# Fitting a two-helix minibinder to a HigA antitoxin

The site on this HigA-family addiction module antidote protein from Enterobacterales mixes exposed hydrophobic side chains with glutamates and basic residues. A binder has to cover the greasy patches without stranding a charge beside them.

Target: MSTEKSEPTTVGEMLNEEFLIPLNISPNELAALMGTSHERIRLIIENGQRLTPEEAMLFSEIFSTDVLFWTRLQKIHDAWASK

Starting binder, 81 residues: MKKKKSSKKKKIRLIRKKLKRLVERKIKRAFKRIIKLIAEAAEAEDPEEAEIIAESIEIWEELYIFFARIYSTIKFLRKQQ

Modelled complex:
């Protein structure tokens, strides 16, 4: 719940709240699909870590979103945080 | 390698199919978020804050359009049955 100073949705929040939870996909299952570690997914979700370009493309492939969707979301939050 | 890649593709297809079942709910959630962000933008005191909110609105609009396209496709296919 990061609404103070109108904080934009993080990529981790978007991933977890709009995709993983509604689809009943665990972080472990997502990690397997991406070929990465369970801990990496937790860092993205819980610690708000930024995606690599490869990870953003994988999210787009897995969820069938636009290829730049995740990258733009990240850039918006980056701009907010740099203030 | 071939077996692992085939299993991954099958899993992704199931995820996408499940997304299609949830599409109507997702459209409603995205719309509610957009309305809330518009209200926040109207109350923003800092132009840079207002711009960030406007960009956030664009993201949720893209998500709304994404699900709306899926919904329209589903309704079209159901009419053909």
């Amino acid at each position: 719940m990061s609404t103070e100073k109108s904080e934009p949705t993080t990529v981790g929040e978007m991933l977890n709240e709009e995709f993983l939870i509604p689809l009943n996909i665990s972080p472990n299952e997502l990690a397997a699909l991406m070929g990465t570690s369970h801990e990496r997914i937790r860092l993205i979700i819980e610690n708000g870590q930024r995606l690599t370009p490869e990870e953003a493309m994988l999210f787009s492939e897995i969820f069938s979103t636009d290829v730049l969707f995740w990258t733009r979301l990240q850039k918006i939050h980056d701009a907010w945080a740099s203030k | 390698m071939k077996k692992k890649k085939s299993s991954k593709k099958k899993k992704i297809r199931l995820i996408r199919k499940k997304l299609k079942r949830l599409v109507e709910r997702k459209i409603k959630r995205a719309f509610k978020r957009i309305i809330k962000l518009i209200a926040e933008a109207a109350e923003a005191e800092d132009p840079e804050e207002a711009e960030i909110i406007a960009e956030s609105i664009e993201i949720w609009e893209e998500l709304y359009i994404f699900f709306a396209r899926i919904y329209s496709t589903i309704k079209f296919l159901r009419k053909q049955q």

All structures and binding outcomes here are computational estimates, and none has been measured. Each candidate is made from, and compared with, the current lead, which is initially the starting binder. Substitutions always refer to the binder.

## The polar rim and the first helix

The first candidate is R16→N/E62→P. Binder R16 hydrogen-bonds to the backbone of target E61 and rests against S64, while binder E62 forms a salt bridge with target R72. The pair is predicted to be damaging, and no reliable pose emerges. Asparagine may be too short for that hydrogen bond, and proline both removes the charge and may disrupt the second helix.

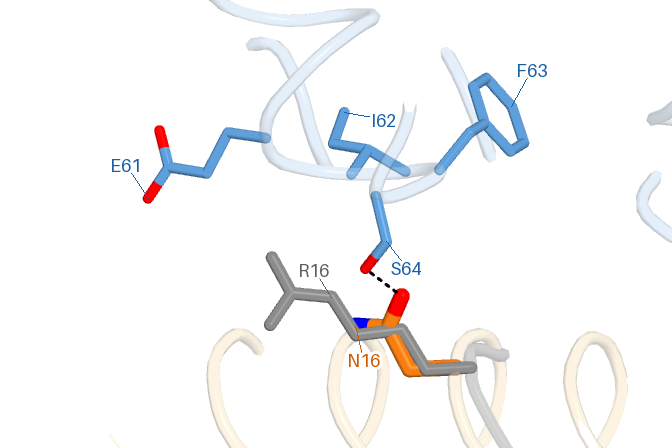
R16→N near target E61 and S64, with the old side chain gray, the new one orange and target residues blue. In every panel, a dashed line is a polar contact in that particular model; the text counts only contacts that most of the models share.

In K11→L/E49→D, the lysine lies against target L33 and the glutamate only grazes target K5 and S6. These substitutions are predicted to be tolerated, without displacing the lead. L11 keeps the L33 contact and D49 pairs with target K83, but binder I12 and R16 lose some packing, which may offset any gain.

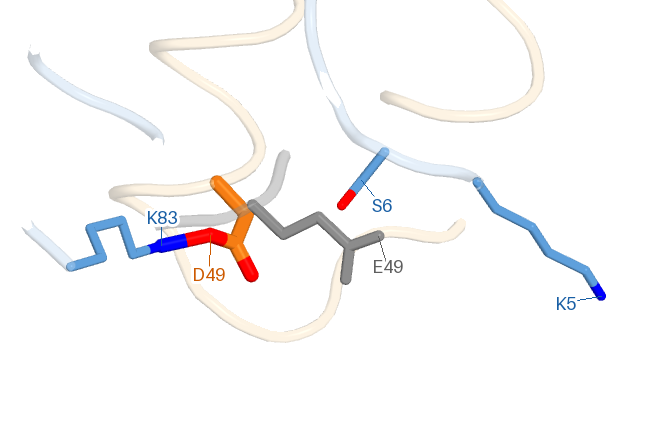
E49→D near target K5, S6 and K83.

K10→R changes a residue with no lasting target contact. The prediction is neutral, so the lead stays. Arginine keeps the charge and likewise finds no partner.

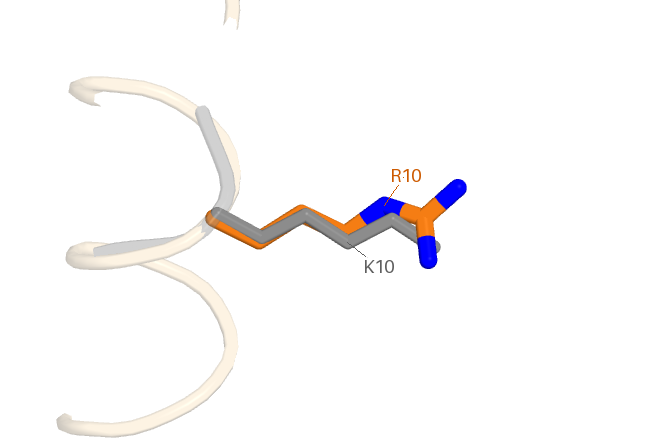
K10→R, with no target residue close enough to draw.

K18→L/K26→L replaces two lysines. K18 touches target L23 and hydrogen-bonds to its backbone, while K26 has packing, a backbone hydrogen bond and a salt bridge with target E18. The pair is predicted to be strongly advantageous and becomes the current lead. L18 only brushes L23, and L26 settles on target P22. Binder R29 gains a hydrogen bond to the backbone of target E17, and binder W60 gains one to target T9. Leucines plausibly suit this nonpolar patch better than charges do, though their separate shares are unknown.

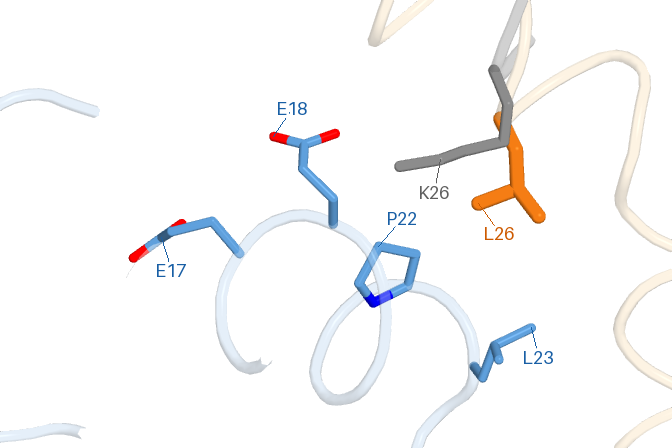
K26→L near target E17, E18, P22 and L23.

## The hydrophobic centre and its border

L63→Y alters a leucine nestled among target M14, E18, F19 and F69. This is predicted to be severely damaging. The model finds no dependable pose, perhaps because the pocket cannot accommodate a rigid ring and its hydroxyl.

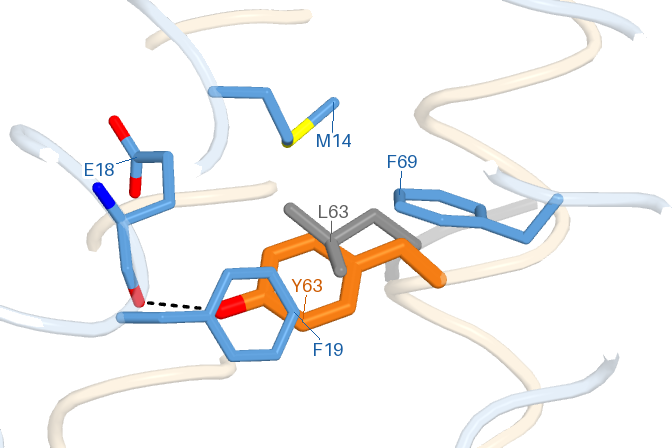
L63→Y among target M14, E18, F19 and F69.

Next comes I15→M/L26→N, where the isoleucine contacts target I25, I62 and F63 and the leucine covers target P22. The predicted damage is large. N26 hydrogen-bonds to the backbone of target E18, but M15 has no stable contact. The pose shifts, and binder K8, K11 and I12 lose their packing. Giving up two nonpolar contacts probably costs more than one hydrogen bond repays.

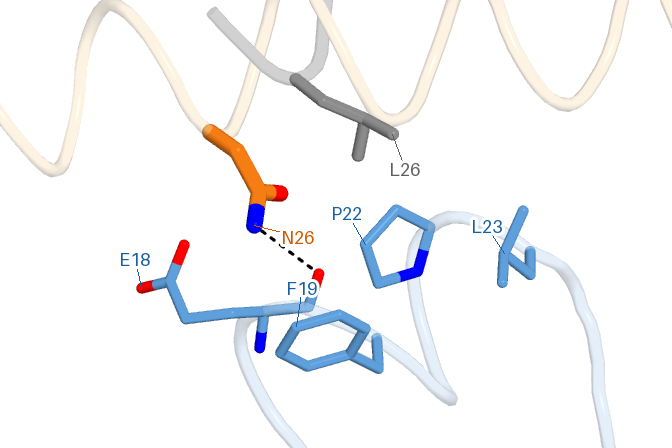
L26→N near target E18, F19, P22 and L23.

L63→W returns to the leucine bounded by target M14, E18, F19 and F69. It too is predicted to be highly damaging. Tryptophan keeps F19 and F69 and reaches target T65, but loses M14 and E18, while binder L26 leaves target P22. Together with the tyrosine result, this suggests that large aromatic rings do not fit here.

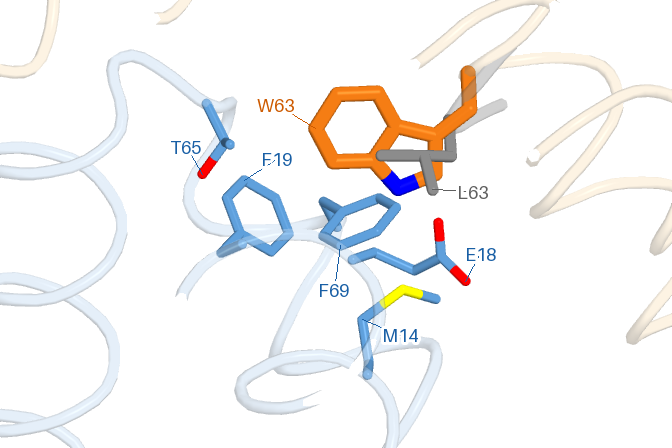
L63→W among target M14, E18, F19, T65 and F69.

R29→L/E48→M removes two charges. Binder R29 engages the backbone of target E17, pairs with E18 and touches P22, while binder E48 pairs with target K83. The prediction is strongly damaging, with no credible pose. Neither replacement can form a salt bridge, a likely cause, although the two losses cannot be separated.

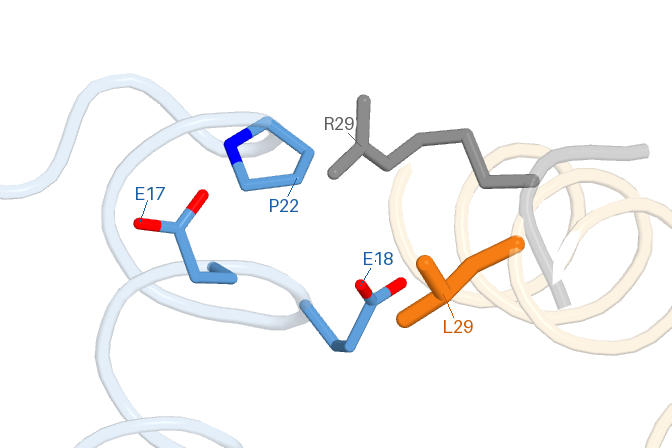
R29→L near target E17, E18 and P22, with the variant laid onto the earlier pose.

## The second helix and the interface's flanks

E55→A shortens a glutamate that lies against target I76. This single substitution is predicted to be highly advantageous and makes the new lead. A55 touches target P8, binder I52 gains target S6 and E7, and binder K11 pairs with target E29, though a few other contacts lapse. A small, uncharged residue probably lets the helix settle against the target's N-terminal loop.

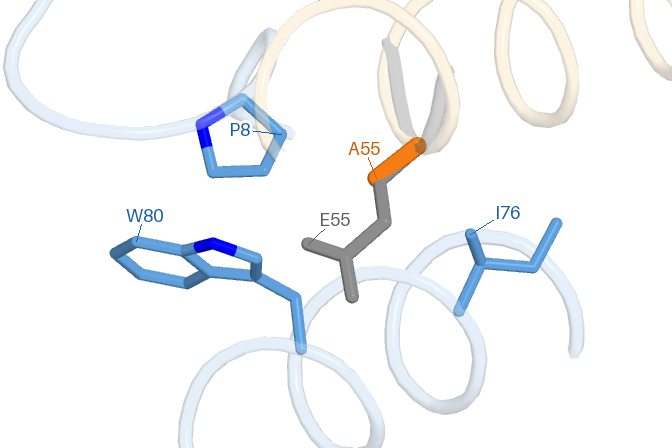
E55→A near target P8, I76 and W80, with the old binder laid onto the new pose.

K10→R is tried on this lead, where the lysine still has no steady partner. It is predicted to be tolerated and is not retained. R10 stays unengaged, and the salt bridge from binder K11 to target E29 disappears without evident cost.

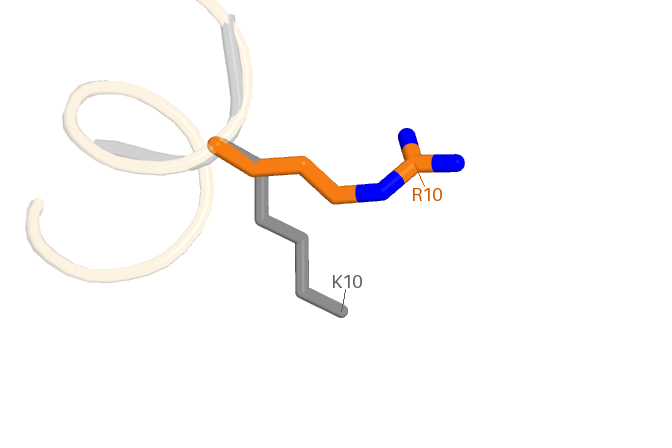
K10→R, again with no target residue near enough to draw.

I15→A/F66→L reduces two hydrophobic residues. Binder I15 contacts target I25 and F63, and binder F66 spans target F19, S64, T65 and F69. A heavily damaging effect is predicted. The pose moves, A15 makes no lasting contact and L66 keeps only F19, so the smaller side chains seem to leave the surface underfilled.

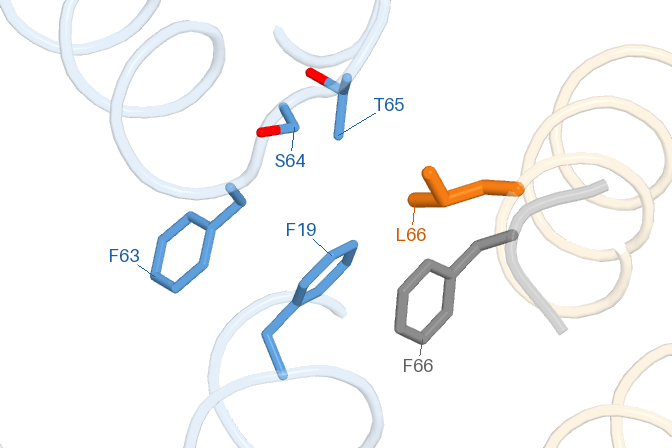
F66→L near target F19, F63, S64 and T65, with the old binder laid onto the new pose.

In A55→W/E62→F, the alanine touches target P8, while the glutamate pairs with target R72 and rests on L73. This candidate is predicted to be very damaging. W55 reaches target I76 and A79, and F62 meets target F69, but the R72 salt bridge is gone. So is the hydrogen bond from binder S56 to the backbone of target T9. Bulk at 55, the lost charge or both could be responsible.

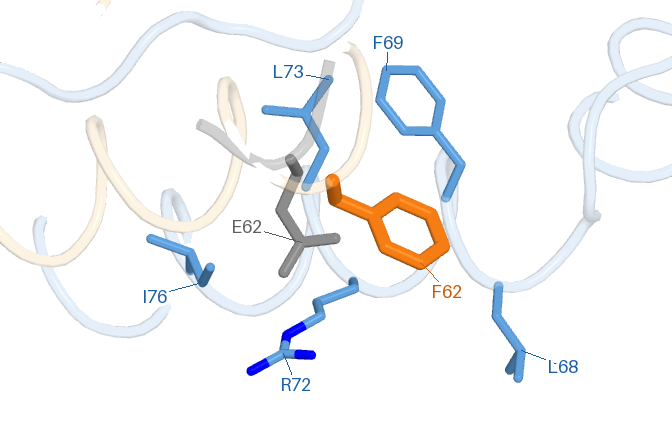
E62→F near target L68, F69, R72, L73 and I76.

E49→F/E58→D changes one glutamate without a steady contact and another that leans on target I76. The pair is predicted to be severely damaging. F49 lands on target S6 and W80, D58 loses contact, and the shifted pose takes binder I52 off S6. The ring may displace the helix, or aspartate may simply be too short.

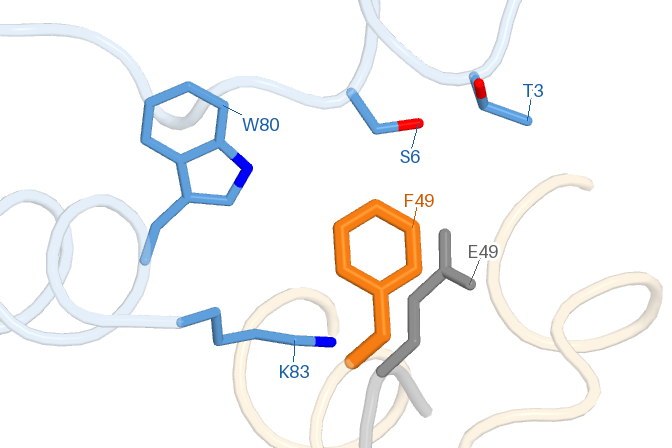
E49→F near target T3, S6, W80 and K83, with the old binder laid onto the new pose.

R16→E/E40→I replaces the arginine bound to the backbone of target E61 and resting on S64, along with a glutamate that skims target T3. The predicted result is damaging. I40 touches target K5, but E16 has no steady partner, and the pose shifts, parting binder K8 from target L33. Like asparagine earlier, glutamate may be unable to replace arginine's long reach as a hydrogen-bond donor.

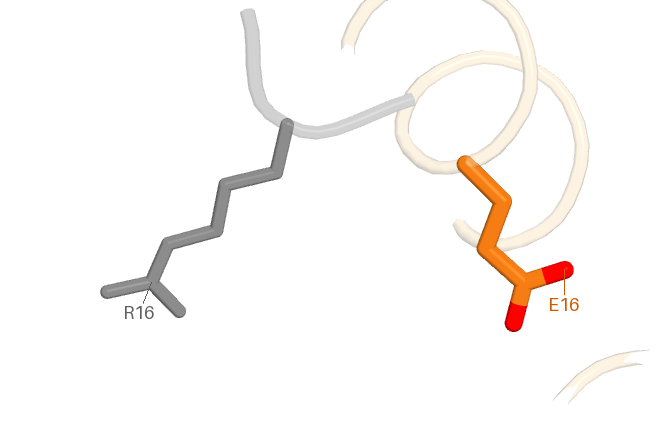
R16→E with the old binder laid onto the new pose and no target residue close enough to draw.

K10→R/F67→L combines the unengaged lysine with a phenylalanine that contacts target F19. It is predicted to be advantageous and becomes the current lead. Neither new residue touches the target consistently. Since K10→R alone is neutral, F67→L is the likelier source, but the contacts do not explain the gain.

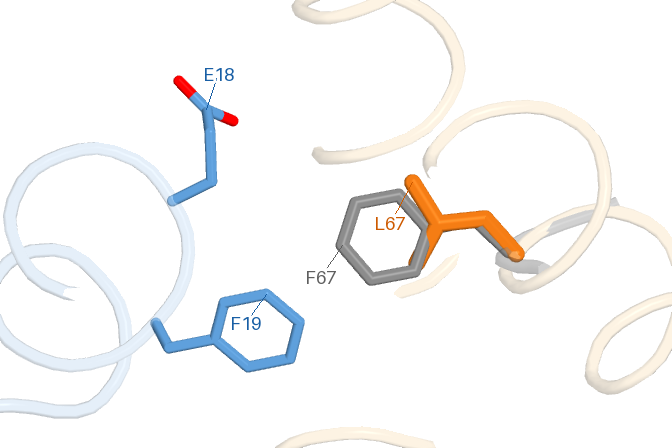
F67→L near target E18 and F19.

L26→A/S56→R alters the leucine on target P22 and a serine that hydrogen-bonds to target T9, including its backbone. The pair is predicted to be strongly damaging. A26 loses contact, and R56 lies on target P8 without those hydrogen bonds. Binder W60 also loses its bond to T9. Uncovering P22 and crowding the loop are both plausible causes.

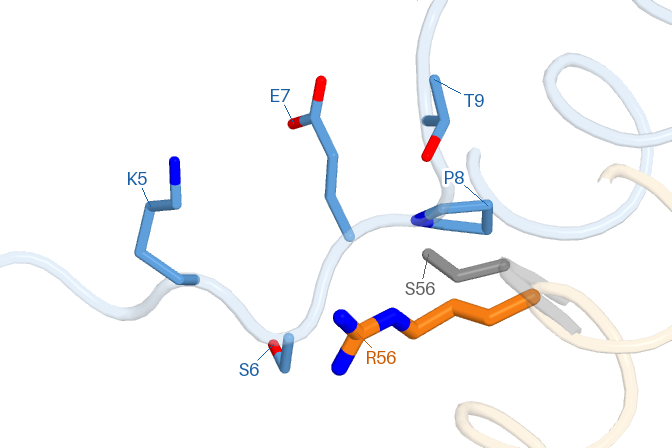
L26's partner substitution, S56→R, near target K5, S6, E7, P8 and T9.

## The whole interface

The best design carries K10→R/K18→L/K26→L/E55→A/F67→L. It is predicted to bind far better than the starting binder, with a confidently modelled interface.

Final binder: MKKKKSSKKRKIRLIRKLLKRLVERLIKRAFKRIIKLIAEAAEAEDPEEAEIIAASIEIWEELYIFLARIYSTIKFLRKQQ

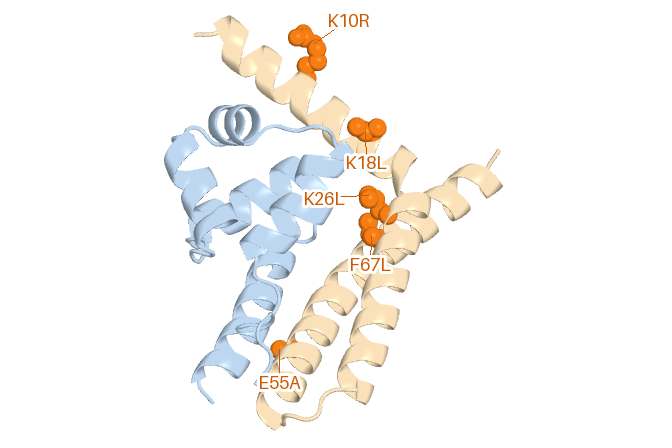
The final complex, with the target pale blue, the binder pale orange and the changed side chains as orange spheres.

The predictions favor a closely fitted hydrophobic centre, with binder W60, L63 and F66 covering target M14, F19 and F69. Along the first helix, they favor I15 against target I25 and F63, and leucines at 18 and 26 beside target L23 and P22. At the target's N-terminal loop, binder I52 packs broadly, alanine suits position 55, and serine at 56 hydrogen-bonds to target T9.

Around the rim, they favor keeping binder R16 for the backbone of target E61, R29 for target E17 and E18, and E62 for target R72, although these were only changed in pairs. Position 10 accepts either lysine or arginine. The clearest things to avoid are large aromatics at 63 and glutamate at 55. Paired substitutions also caution against shrinking 15, 26 or 66, or adding bulk at 49, 55 or 56.